# Fitting an antibody to the strands and acidic loop of an HMA domain

How do you grip a surface that is greasy and charged at once? The site on this HMA domain-containing protein from Rhodobacterales combines beta strands, which expose hydrophobic side chains and polar backbone, with a loop that mixes aspartate and leucine. A binder has to cover the oily parts while giving the polar groups something in exchange for the water they lose.

The target sequence: MKTLMIFSVPKMTCGHCISAIEKGIKAKGPSAVIATDLDLYLVTVQSTLEQAAVRQTIVDAGYDASVA

The starting antibody Fv: VH: QVQLLESGGKLVKPGGSLRLSCAASGFTLEDSAMIWIRQAPGKGLEWISYIRARNGKKIYADSLMGRFTISRDNAKNSLYLQMNSLRTEDTAVYYCARRSPIDDEDSGTVHLDMHWGQGTLVTVSS VL: DIVMTQSPLSLPVTPGEPASISCRSSQSLTNSSGMAYLEWYLQKPGQSPQLLIYLASFRASGVPDRFSGSGSGTDFTLKISRVEAEDAGVYYCMQRFSSPKTFGGGTKVEIK

HC and LC mark the antibody's heavy and light chains, each numbered sequentially. Nothing here is measured: every structure is modelled, and every effect on binding is a computer's judgment of that model. Each mutant is built on, and compared with, the best design so far, called the baseline.

## HC R52Y/A53N/R54L

In CDR-H2, HC R52 lies against target L38 and forms a salt bridge with D39. HC A53 hydrogen-bonds to target Y41 through its backbone, and HC R54 rests on the same tyrosine. Does R52Y/A53N/R54L reduce binding?

Yes, predicted binding drops, and the model finds no reliable placement for the antibody. Losing the salt bridge is a plausible cause, but the mutations cannot be judged separately.

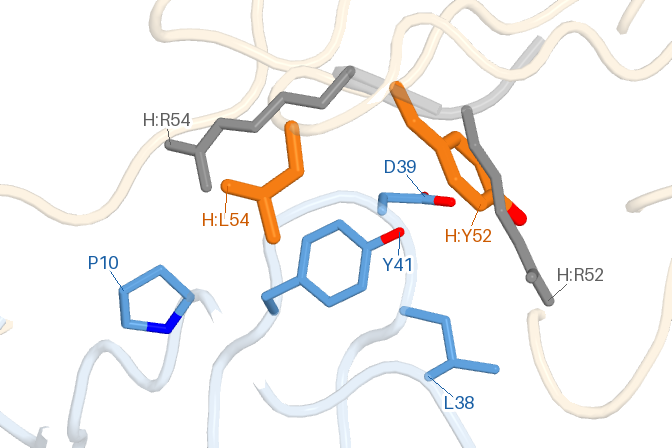
HC R52Y and R54L near target P10, L38, D39 and Y41, with old side chains gray, new ones orange and target residues blue. In every panel, a dashed line is a polar contact in that particular model; the text counts only contacts that most of the models share.

## HC A53Q/LC Y37N

HC A53 makes its backbone bond to target Y41, while LC Y37, in CDR-L1, covers target A35 and hydrogen-bonds to the backbone of T36. Would this pair be a step backward?

Yes, a long one in the prediction, with no trustworthy pose. Asparagine probably cannot match the tyrosine's reach, and glutamine may crowd its site. Either could be responsible.

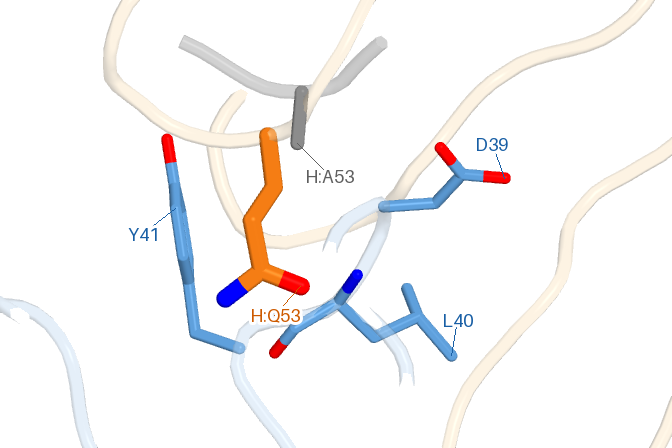
HC A53Q beside target D39, L40 and Y41.

## HC R52N/V110D/LC Y37L

This mutant replaces the arginine paired with target D39, the tyrosine over target A35, and HC V110, a CDR-H3 residue touching target I6 and A68. Does the antibody bind better?

No, it is predicted to bind far worse, and its position becomes uncertain. The mutations remove a positive charge and a hydroxyl while putting an acid by a hydrophobic patch, so there are several suspects.

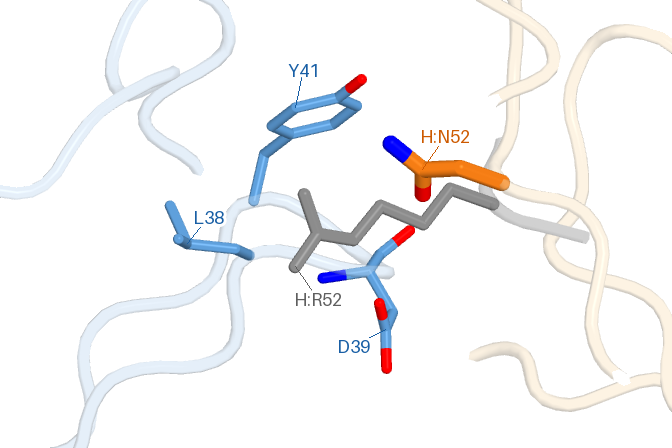
HC R52N, laid onto the baseline pose, with target L38, D39 and Y41.

## LC L55R

LC L55, in CDR-L2, sits against target strand residues A35 and T44. What is the verdict on arginine here: tighter, looser or the same?

Much looser, by the model's estimate, and no convincing complex emerges. Although target D37 is nearby, a long, charged side chain probably fits poorly where leucine covers small, uncharged residues.

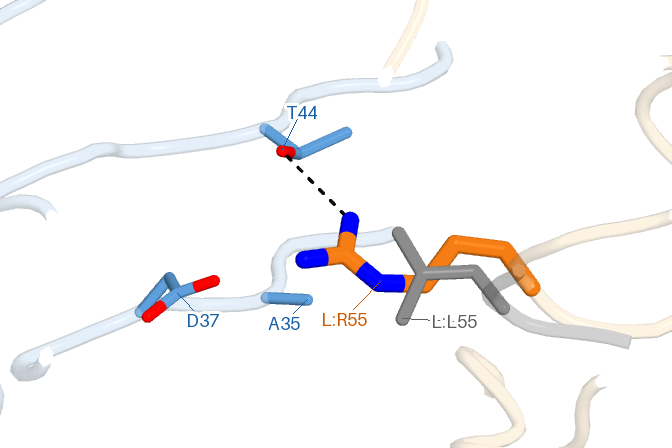
LC L55R with target A35, D37 and T44.

## HC P101V/V110G

In CDR-H3, HC P101 touches target L40 and L42, and HC V110 touches I6 and A68. Does swapping both damage the interface?

No, the prediction is that binding benefits. HC V101 meets target L42 and A68, G110 only grazes the valine's former partners, and LC F58 gains contact with target Q46. The loop may settle more comfortably with its bulk redistributed, though neither mutation is tested alone. Both enter the baseline.

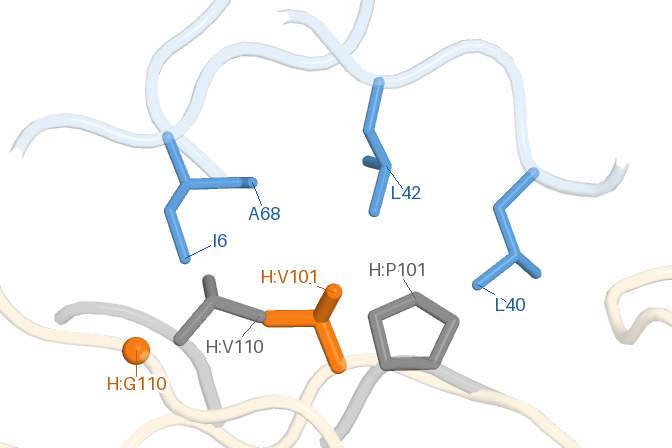
HC P101V and V110G among target I6, L40, L42 and A68.

## LC M35Y

LC M35, in CDR-L1, stretches along target V33, I34 and A35. Does tyrosine reduce binding?

Yes, computed binding weakens. The ring keeps those contacts, reaches target T44 and hydrogen-bonds to Q46, but LC F58 loses its hold on Q46. Flexible methionine may simply accommodate its neighbors better. Extra contacts do not guarantee a better interface.

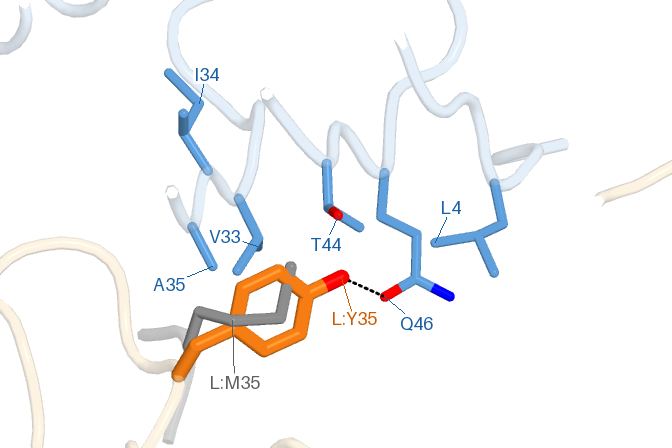
LC M35Y with target L4, V33, I34, A35, T44 and Q46.

## HC R52Q/LC N31D/M35N

HC R52 engages target L38 and D39. In CDR-L1, LC N31 hydrogen-bonds to the backbone of target I34, and LC M35 covers that strand. Would changing all three set the binder back?

Yes, modelled binding worsens sharply, leaving no dependable pose. Glutamine cannot form a salt bridge, aspartate lacks asparagine's hydrogen-bond donor, and asparagine offers less greasy surface than methionine. Their shares of the loss are unknown.

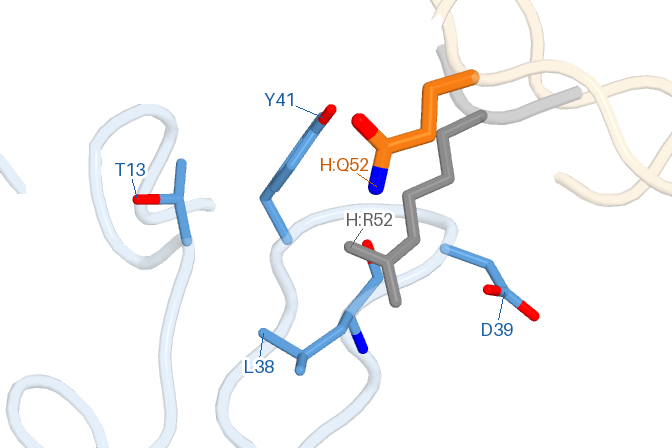
HC R52Q, superimposed on the baseline pose, near target T13, L38, D39 and Y41.

## HC A33L

HC A33, in CDR-H1, presents just a methyl group to target D39 and L40. Does the antibody bind better with leucine?

Yes, better in the prediction. Leucine touches the same residues and likely fills the space beside target L40 more fully. The gain comes even though HC R99 loses a salt bridge to target D37. A33L is carried forward.

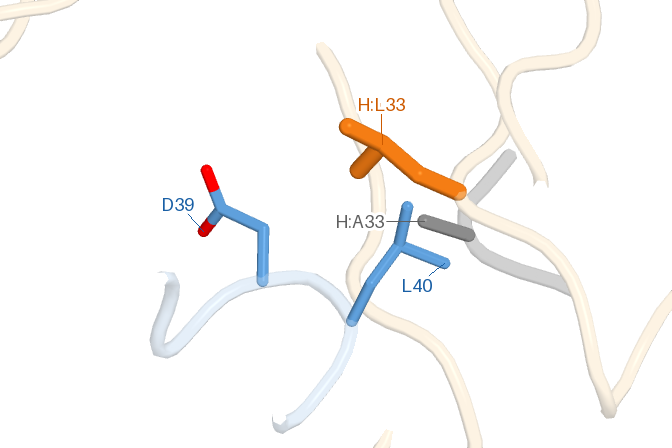
HC A33L against target D39 and L40.

## LC Y37D

This time LC Y37, with its ring on target A35 and its bond to the T36 backbone, changes alone. With aspartate, is binding tighter, looser or the same?

Far looser, the model says. The antibody adopts a different pose, with the new aspartate close to target D37. Repulsion may contribute, but the earlier asparagine and leucine mutants also fared badly, consistent with a need for tyrosine's ring and hydroxyl.

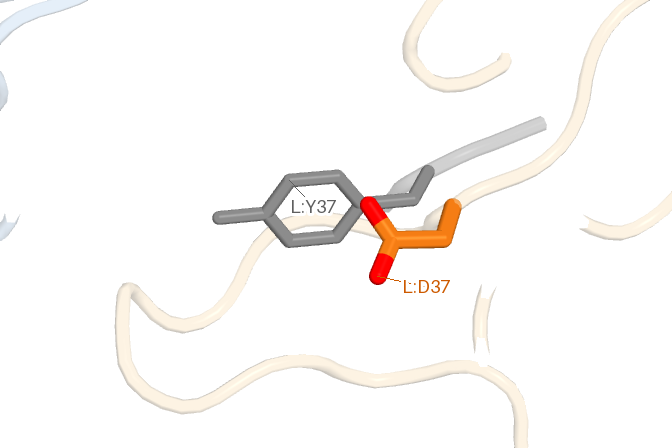
LC Y37D, with the old binder laid onto the new pose and no target residue close enough to draw.

## HC H111V

HC H111, in CDR-H3, only brushes target I6. Does valine harm the interface?

No, binding is expected to improve. Valine itself hardly touches the target, but its neighbors engage: the HC G108 backbone hydrogen-bonds to target Q51, and HC T109 contacts M5 and bonds to the I6 backbone. This suggests an indirect effect on loop shape. H111V joins the baseline.

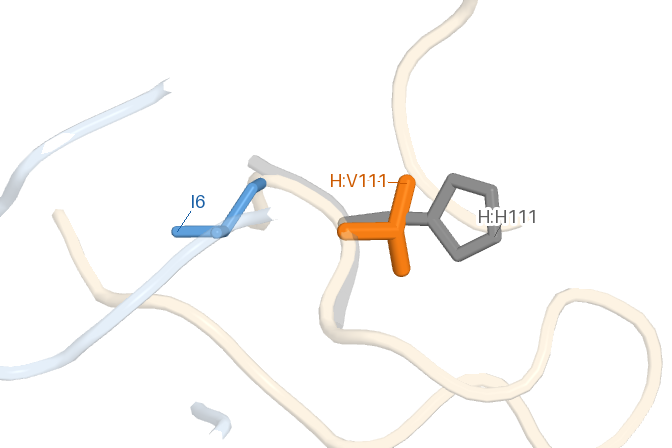
HC H111V near target I6.

## HC R52M

HC R52 still leans on target L38 and pairs with D39. Does methionine, similarly long but neutral, reduce binding?

Yes, predicted binding falls steeply. Methionine touches target D39 but loses the salt bridge and L38, and the CDR-H3 contacts with target Q51 and M5 disappear too. Length apparently cannot substitute for arginine's charged, hydrogen-bonding tip.

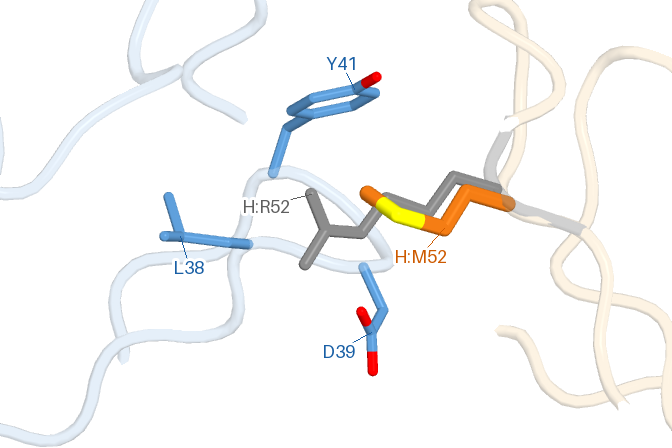
HC R52M with target L38, D39 and Y41.

## HC D103Y/LC A36S/R96T

HC D103 in CDR-H3 and LC A36 in CDR-L1 have no lasting target contact, whereas LC R96 in CDR-L3 forms salt bridges with target D37 and D39. Would this trio be a step backward?

No, the model calls it a step forward. None of the new residues steadily touches the target. Framework residue LC Y54 gains contact with target L4, while HC G108 and T109 lose their recently acquired interactions. These contacts do not readily explain the gain, and all three mutations are kept as a set.

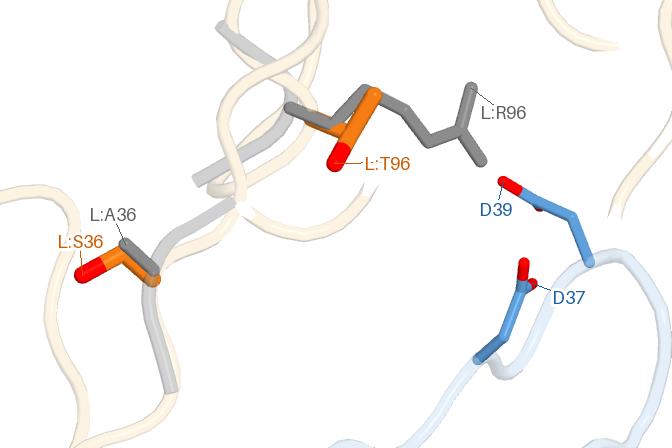
LC R96T and A36S with target D37 and D39.

## HC S100V

HC S100, in CDR-H3, makes only glancing contact with target L40. Does the antibody bind better with valine?

No, predicted binding is worse. Valine gets no more purchase on L40, so the contacts leave the loss unexplained. Its branched side chain may suit the loop less well.

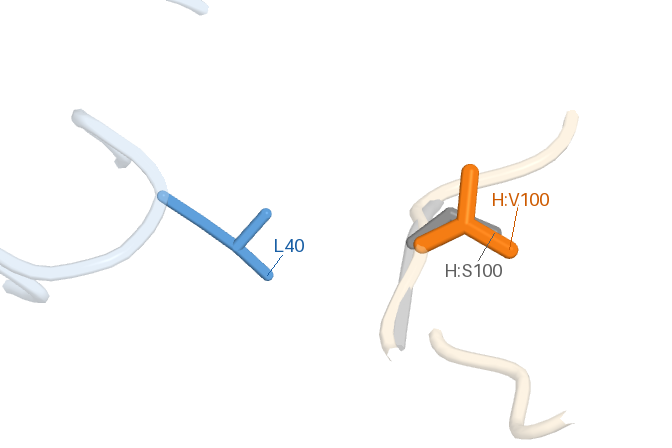
HC S100V near target L40.

## HC V101Y

HC V101 now nestles against target I6, L42 and A68. Does tyrosine make binding tighter, looser or the same?

Much looser, as computed. Tyrosine touches the same residues, but LC Y54 loses target L4. The ring is probably too bulky for this patch and may nudge the antibody out of position.

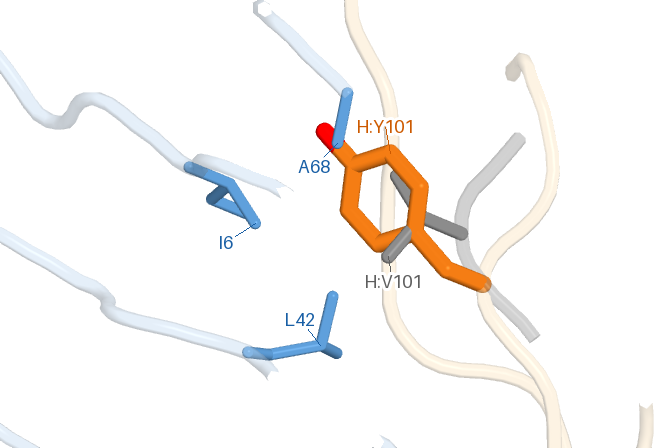
HC V101Y against target I6, L42 and A68.

## HC R52Y

HC R52 contacts target L38, hydrogen-bonds to its backbone and pairs with D39. Does tyrosine, introduced alone this time, damage the interface?

Yes, binding is predicted to suffer badly. The ring lies against target D39 and Y41, but the salt bridge and backbone bond are gone. Every replacement tried here is neutral, which supports the inference that D39 needs a positive partner at this position.

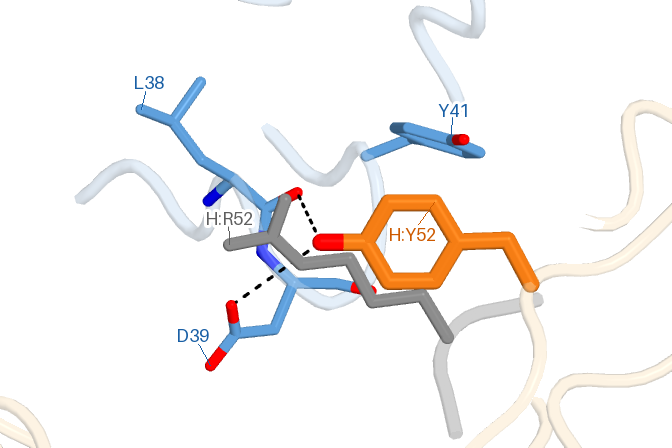
HC R52Y with target L38, D39 and Y41.

## What this target wants

The best design carries HC A33L/P101V/D103Y/V110G/H111V and LC A36S/R96T. Its modelled interface is confident, and it is predicted to bind far better than the starting antibody.

Its sequence: VH: QVQLLESGGKLVKPGGSLRLSCAASGFTLEDSLMIWIRQAPGKGLEWISYIRARNGKKIYADSLMGRFTISRDNAKNSLYLQMNSLRTEDTAVYYCARRSVIYDEDSGTGVLDMHWGQGTLVTVSS VL: DIVMTQSPLSLPVTPGEPASISCRSSQSLTNSSGMSYLEWYLQKPGQSPQLLIYLASFRASGVPDRFSGSGSGTDFTLKISRVEAEDAGVYYCMQTFSSPKTFGGGTKVEIK

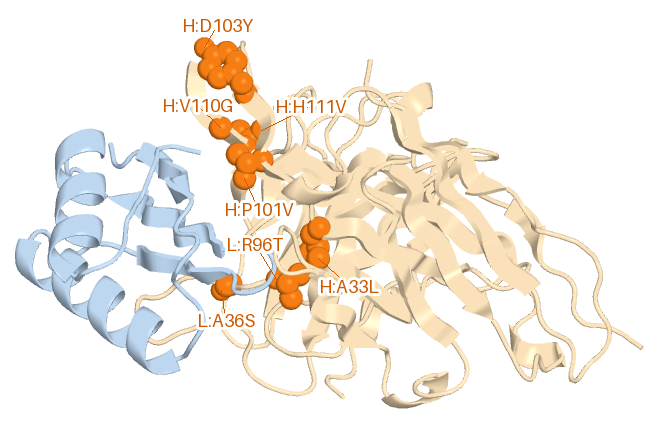
The final complex, with the target pale blue, the binder pale orange and side chains that differ from the start as orange spheres.

At the acidic loop, the predictions favor arginine at HC 52 to meet target D39, which also hydrogen-bonds with HC Y50 and pairs with LC K101. Leucine at HC 33 suits neighboring target L40, while HC A53 and N55 hydrogen-bond to target Y41. Salt bridges are not equally valuable: those of LC R96 and HC R99 are lost in mutants that improve.

On the strands, the predictions favor well-sized hydrophobic side chains: compact valine at HC 101 against target I6, L42 and A68, methionine at LC 35 along V33 to A35, and leucine at LC 55 over A35 and T44. LC Y54 and F58 cover target L4. The exposed target backbone takes hydrogen bonds from LC N31 and S33 at I34, and from LC Y37 at T36. Within CDR-H3, valine is preferred to histidine at HC 111, and serine to valine at HC 100, though neither position makes much contact.

The models argue against neutralizing HC R52, putting charge at LC 37 or 55, and fitting tyrosine into HC 101 or LC 35.